# Minibinder design against a Flavobacterium MerR family regulator

The target is a MerR family transcriptional regulator from Flavobacterium.

Target sequence: MSMKRMLSIEEYCKLHGTESKFLLELEQNGLIEIVVENSAHYISVEKLQDLERYRIWHYELNVNIEGIDIIENLLEKQRFFQEEIGRLRNRLGVYESDGDL

Starting binder sequence: SSVSSSSLAEAAEIAAEILRGQQQFLEEIRERGGDVDEDEIEEFHQQQQQLLEEVIRKLSGEDDQ

A model of the two together, with the target as the first chain:
Amino acid sequence: MSMKRMLSIEEYCKLHGTESKFLLELEQNGLIEIVVENSAHYISVEKLQDLERYRIWHYELNVNIEGIDIIENLLEKQRFFQEEIGRLRNRLGVYESDGDL
Amino acid sequence: SSVSSSSLAEAAEIAAEILRGQQQFLEEIRERGGDVDEDEIEEFHQQQQQLLEEVIRKLSGEDDQ
């Protein structure tokens, strides 16, 4: 097991003063993924940025889990929307104004 | 302090406004054959960001003022 790519949720919670219940609720709502290996619970280092955002929103800004889910859903919709604008403009020929040949 | 039920309802209503606005803007692009300039897109994006920031404030439990 490569410990450099995984962090124990117990160690994370101890280091940051975070309740493990919060991480479990995040996982139940599909906001993070918890991996079980050898009867221990881990999160990938690559997902730590998401967890840090959720922790800050929750503990520093008082956003509950339901609110975090709303915000993440909106951010996902915004990414999809931005991509769709680009696809529509490319397909409909907007690039012609930038200097056609 | 924690998020009140009225603040959650307000956040949800603003979230719905964000999503309705996105659908309307995409329809406008389609109706105009993609003839939407960069200034219009940027202005809509800024409006969307302001609404998103309002959602976050409503959900934070400090933004009742």
């Amino acid at each position: 097991m490569s410990m450099k790519r995984m962090l124990s949720i117990e160690e994370y919670c101890k280091l940051h003063g975070t309740e493990s219940k919060f991480l479990l609720e995040l996982e139940q709502n599909g906001l993070i993924e918890i991996v079980v290996e050898n009867s221990a619970h881990y999160i990938s280092v690559e997902k730590l940025q998401d967890l840090e955002r959720y922790r800050i929103w929750h503990y520093e800004l008082n956003v509950n889990i339901e609110g975090i889910d709303i915000i993440e859903n909106l951010l996902e919709k915004q990414r999809f929307f931005q991509e769709e604008i680009g696809r529509l403009r490319n397909r409909l020929g907007v690039y012609e104004s930038d200097g056609d040949l | 302090s924690s998020v009140s039920s009225s603040s959650l309802a307000e956040a949800a209503e603003i979230a719905a406004e964000i999503l309705r606005g996105q659908q309307q803007f995409l329809e406008e692009i389609r109706e105009r054959g993609g003839d939407v300039d960069e200034d219009e897109i940027e202005e809509f994006h800024q409006q969307q960001q302001q609404l998103l920031e309002e959602v976050i404030r409503k959900l934070s439990g400090e933004d009742d003022q």

All structures and binding outcomes here are computed predictions, with no measurements behind them.

1. E38→D + H45→N changes the binder's second helix, where E38 forms a salt bridge with target R89 and H45 only grazes target Q82. With the starting design as the baseline, the pair raises predicted affinity. D38 keeps the bridge, N45 hydrogen-bonds to Q82, and binder L26 and V36 gain contacts with target I85 and R89, respectively. The shorter side chains may let the binder settle closer, though neither can be credited alone. This mutant becomes the current lead.

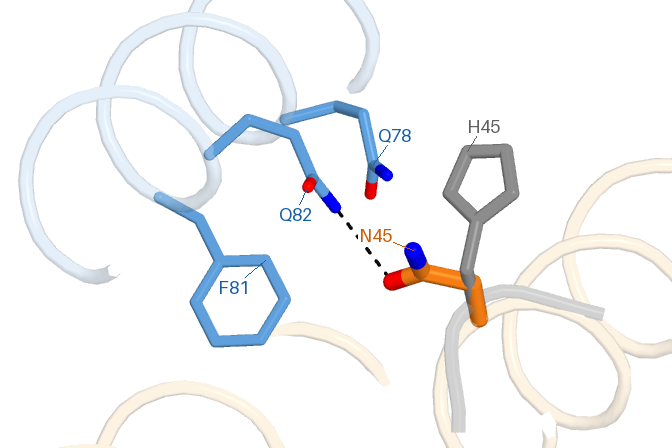
Binder H45→N, with the old side chain in gray, the new one in orange and target Q78, F81 and Q82 in blue. Only one of the repeated predictions is pictured each time, with dashes for its possible hydrogen bonds; only those that persist from model to model count as bonds in the text.

2. G34→E + L59→G alters a loop glycine that brushes target L88, R89 and L92, and a second-helix leucine resting on target G67, I70 and I71. The mutant's predicted affinity sinks far below that of the current lead. E34 finds no stable partner, G59 only skims the target, and binder V36 and G61 lose their backbone hydrogen bonds to it. Stripping a leucine from a hydrophobic patch is a likely cause, but the loop may also need glycine's flexibility.

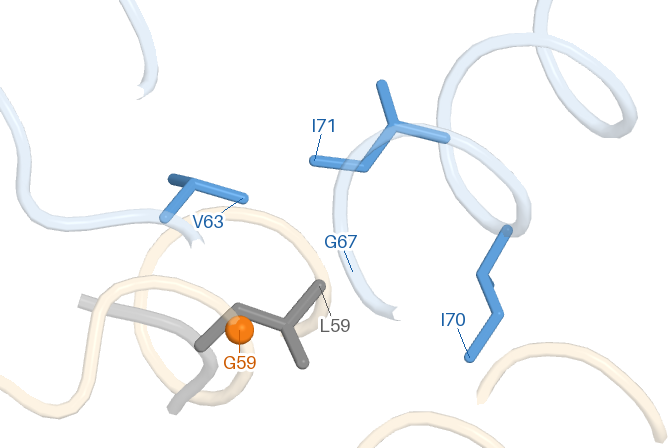
Binder L59→G with target V63, G67, I70 and I71.

3. L19→Y replaces a first-helix leucine lying against target L74 and K77. The takeaway is that predicted binding holds steady, and the substitution is not kept. Tyrosine retains only the K77 contact, which suggests that touching L74 from this position is dispensable.

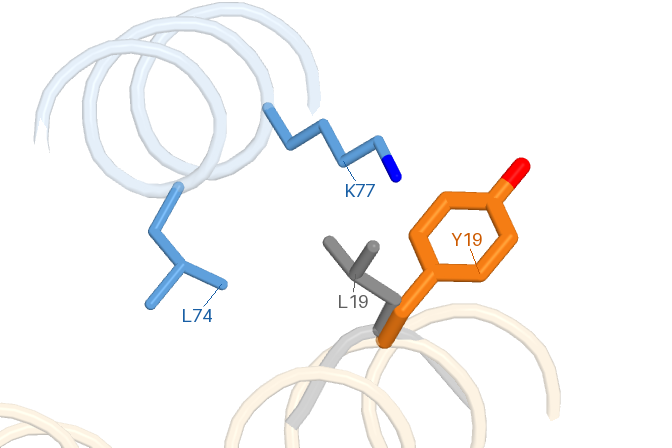
Binder L19→Y with target L74 and K77.

4. I18→V + F44→R changes one residue on each binder helix: I18 touches target L74, and F44 touches target F81. This mutant is predicted to underperform the current lead in binding. V18 still reaches L74, but R44 makes no lasting contact, and binder F25 also loses F81. A charged side chain probably disrupts this aromatic cluster, although the smaller valine may share the blame.

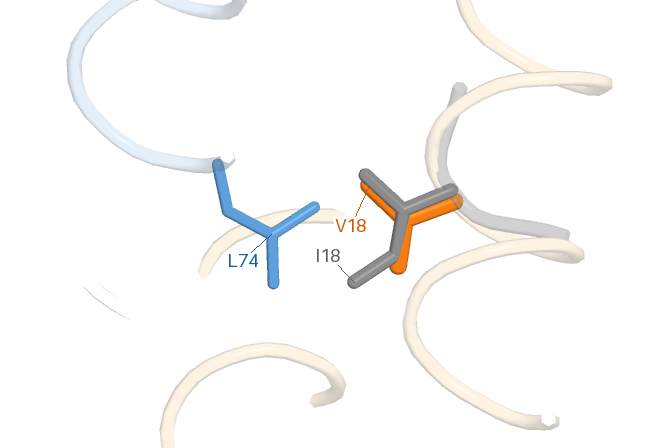
Binder I18→V with target L74.

5. D35→E + D38→A alters a loop aspartate with no steady partner and the aspartate that pairs with target R89. Relative to the current lead, the substitutions lower computed affinity. E35 remains unengaged and A38 hardly reaches R89, so the missing salt bridge is the likeliest explanation.

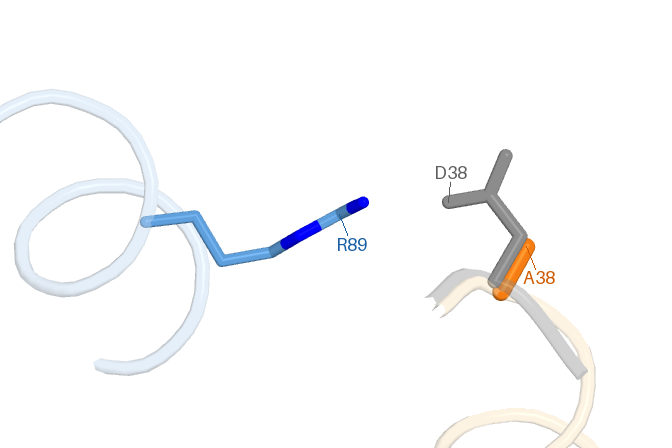
Binder D38→A with target R89.

6. L19→W returns to the binder leucine that contacts target L74 and K77. Predicted affinity stays level with the current lead, which keeps its leucine. Like tyrosine, tryptophan leans only on K77, so there seems to be room for a ring but no reward for one. Farther away, binder G61 loses its backbone hydrogen bond to target L61 at no evident cost.

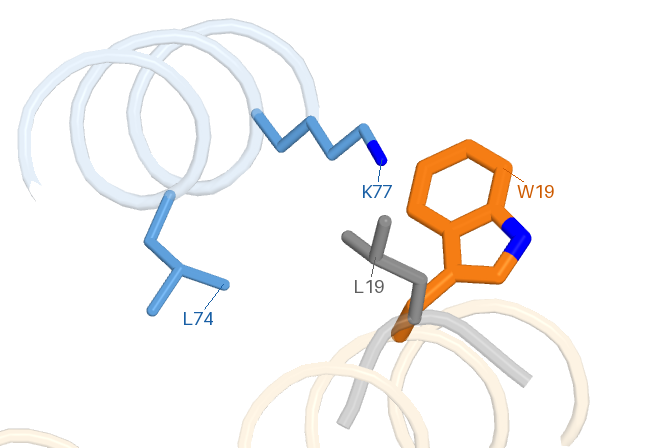
Binder L19→W with target L74 and K77.

7. I18→E + G33→F replaces the isoleucine against target L74 and a loop glycine that grazes target L92. Here predicted binding deteriorates sharply. The binder cannot be placed on the target with confidence, so there are no contacts to interpret. Burying a charge beside L74 could be costly, as could forcing a bulky ring into the loop.

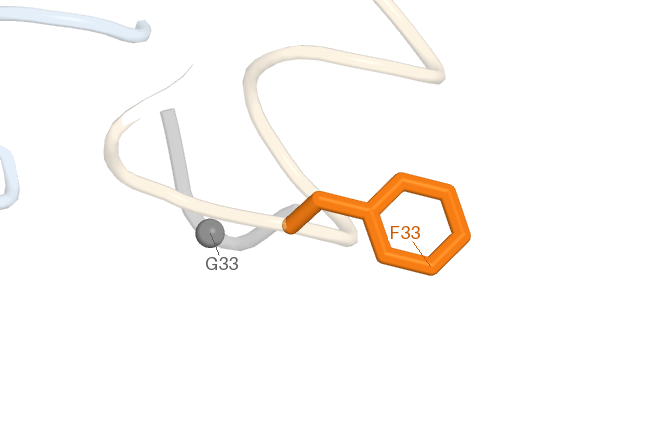
Binder G33→F, overlaid on the current lead's pose, with no target residue near enough to draw.

8. Q48→K changes a second-helix glutamine in faint contact with target Q78. The binder carrying it is expected to bind less well than the current lead. K48 both hydrogen-bonds to Q78 and lies against it, so the contacts do not explain the result. One possibility is that partly burying a charge costs more than the new bond returns.

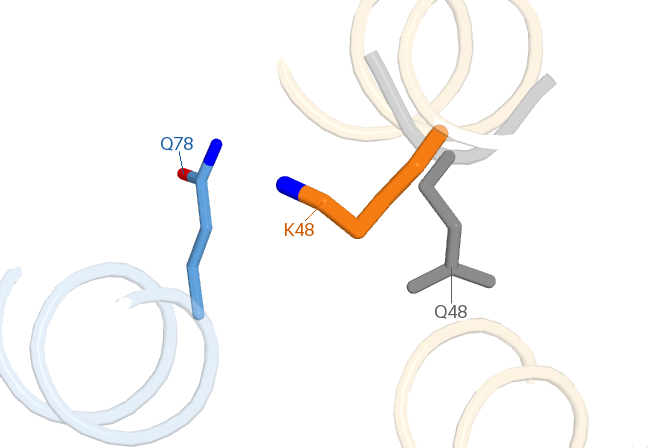
Binder Q48→K with target Q78.

9. L26→V shortens a first-helix leucine set among target F81, E84 and I85. The substitution keeps modelled affinity at the level of the current lead and is not carried forward. Valine reaches the same residues, suggesting that a smaller hydrophobic side chain suffices here.

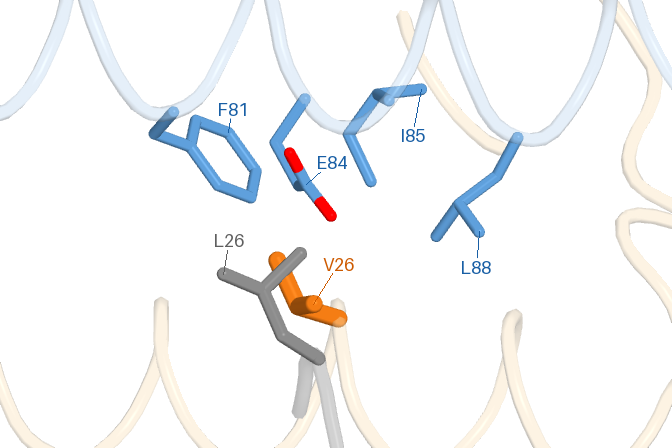
Binder L26→V with target F81, E84, I85 and L88.

10. I29→Y replaces a first-helix isoleucine that rests on target I85 and L88. The mutant's predicted affinity is about even with the current lead, and isoleucine stays. Tyrosine also reaches target L92, but binder V36 loses target R89 and binder I41 loses target I85. The gain and the losses plausibly cancel.

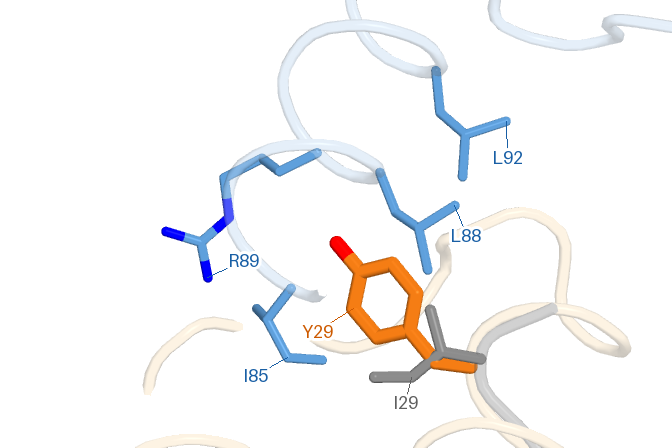
Binder I29→Y with target I85, L88, R89 and L92.

11. F44→W + N45→E changes binder neighbors, the first touching target F81 and the second hydrogen-bonding to target Q82. The upshot is that predicted binding deteriorates. Both contacts survive, leaving no obvious cause. The larger ring may fit less comfortably, or glutamate may pay more than a neutral amide to shed its water.

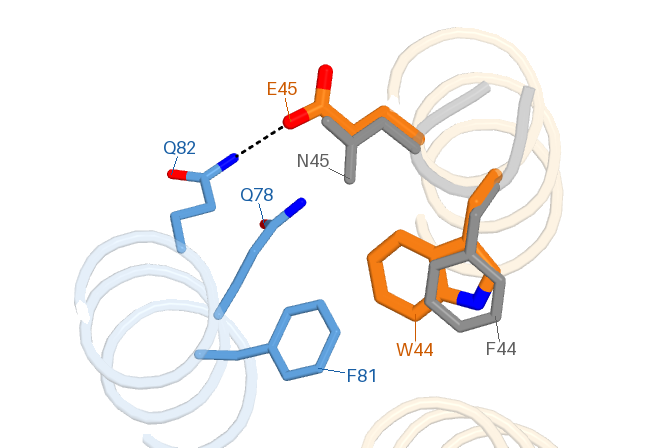
Binder F44→W + N45→E with target Q78, F81 and Q82.

12. L8→M swaps a leucine early in the first helix that only brushes target E66 and I70. This mutant is predicted to outperform the current lead in binding, and it takes over as the lead. M8 settles against E66, probably because its longer, unbranched side chain can follow a surface that leucine struggles to reach.

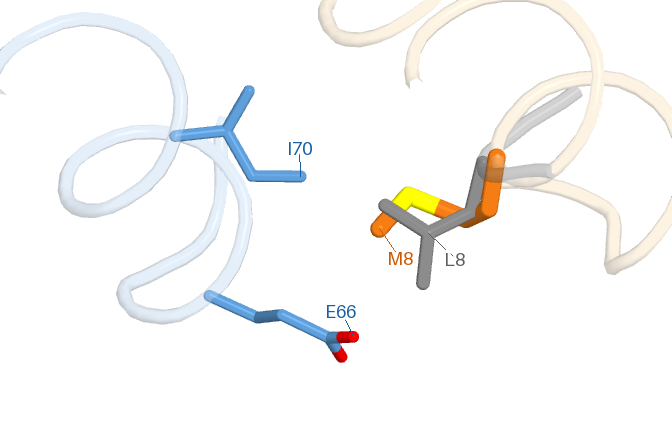
Binder L8→M with target E66 and I70.

13. S2→N alters a serine in the binder's N-terminal tail that has no stable target contact. Against the current lead, it leaves predicted affinity at baseline and is not kept. Asparagine is equally unengaged, as would suit a position outside the interface.

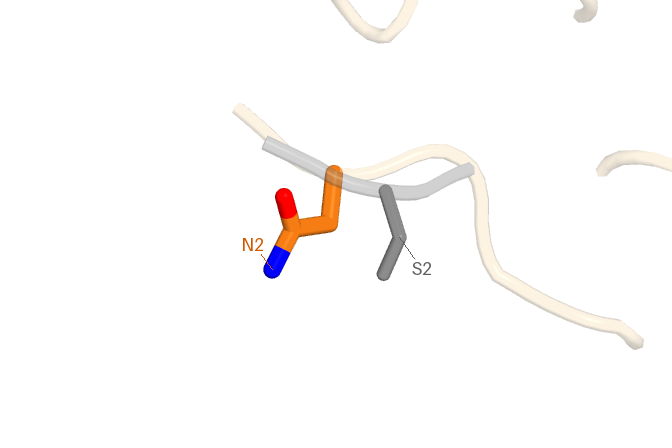
Binder S2→N, with no target residue near enough to draw.

14. A12→K + D37→P changes a first-helix alanine with no steady partner and a loop aspartate that grazes target R89. Predicted affinity rises above the current lead, and both substitutions are carried forward. K12 forms a salt bridge with target E66 and lies along target I70, using both its charged tip and its hydrocarbon stem. P37 makes no stable contact, and binder V36 no longer packs against R89. Lysine is the more visible explanation, but proline may help by stiffening the loop.

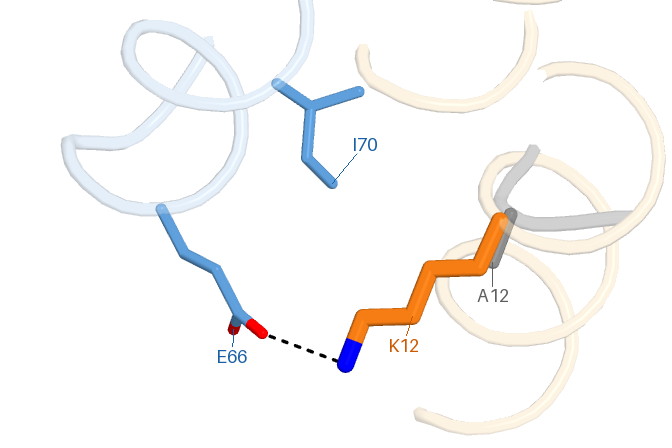
Binder A12→K with target E66 and I70.

15. L19→T + I29→V shrinks the leucine on target L74 and K77 and the isoleucine on target I85 and L88. Computed binding holds steady, and the current lead is unchanged. T19 only skims the leucine's partners, while V29 keeps those of the isoleucine. Together with the aromatic mutants, this suggests that binder position 19 contributes little.

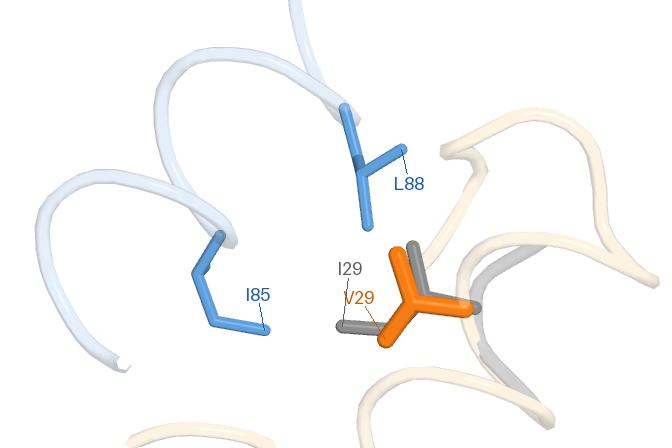
Binder I29→V with target I85 and L88.

16. Q22→I + Q23→D replaces adjacent first-helix glutamines. Q22 hydrogen-bonds to target Q78 and touches target F81, whereas Q23 has no steady partner. The mutant matches the current lead in predicted binding and is not adopted. I22 lies against target K77, Q78 and F81, D23 forms a salt bridge with K77, and binder L26 gains target F80. These additions may simply offset the lost hydrogen bond.

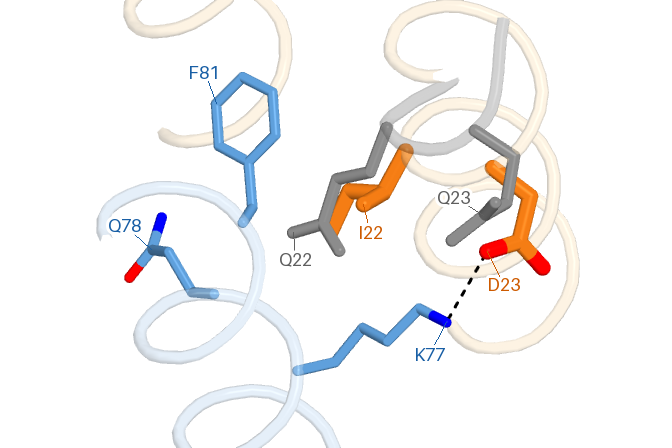
Binder Q22→I + Q23→D with target K77, Q78 and F81.

The best design overall is mutant 14, which carries L8→M + A12→K + D37→P + E38→D + H45→N. It is predicted to bind far better than the starting design, and its interface is modelled with confidence.

Final binder sequence: SSVSSSSMAEAKEIAAEILRGQQQFLEEIRERGGDVPDDEIEEFNQQQQQLLEEVIRKLSGEDDQ

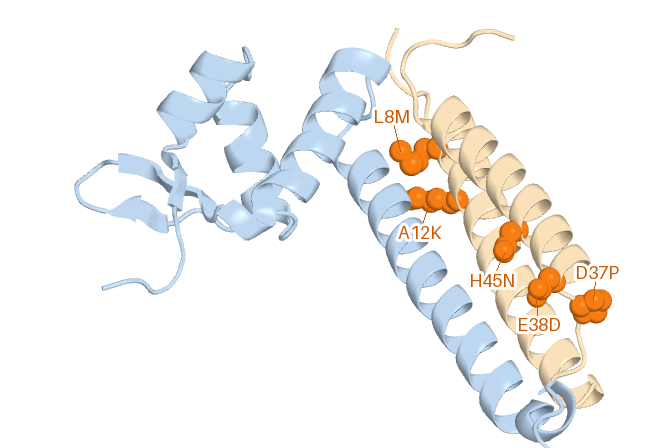
The final complex, with the target in pale blue, the binder in pale orange and the side chains that differ from the start as orange spheres.

The predictions favor a binder that lays a hydrophobic strip along the target's helical surface from I70 to L88. Binder I56 and L59 cover target I71, while binder A15, I18, L52 and V55 surround target L74. Binder F25, L26 and F44 enclose target F81, and binder I29 and I41 continue the strip over target I85. Smaller hydrophobic residues appear sufficient at binder positions 26 and 29, and position 19 tolerates varied side chains.

Around that strip, the predictions favor matched partners. On the binder these are a flexible methionine at 8 and a lysine at 12 beside target E66, a neutral hydrogen-bonding residue at 45 facing target Q82, and a short acid at 38 facing target R89.

They disfavor lysine at binder position 48. From paired substitutions, where the cause is less certain, they also argue against a charge at 18 or 44, tryptophan at 44 together with glutamate at 45, and removing the acid at 38 or the leucine at 59. Both large predicted losses also replace a binder loop glycine, G33 or G34, so these are safest left in place.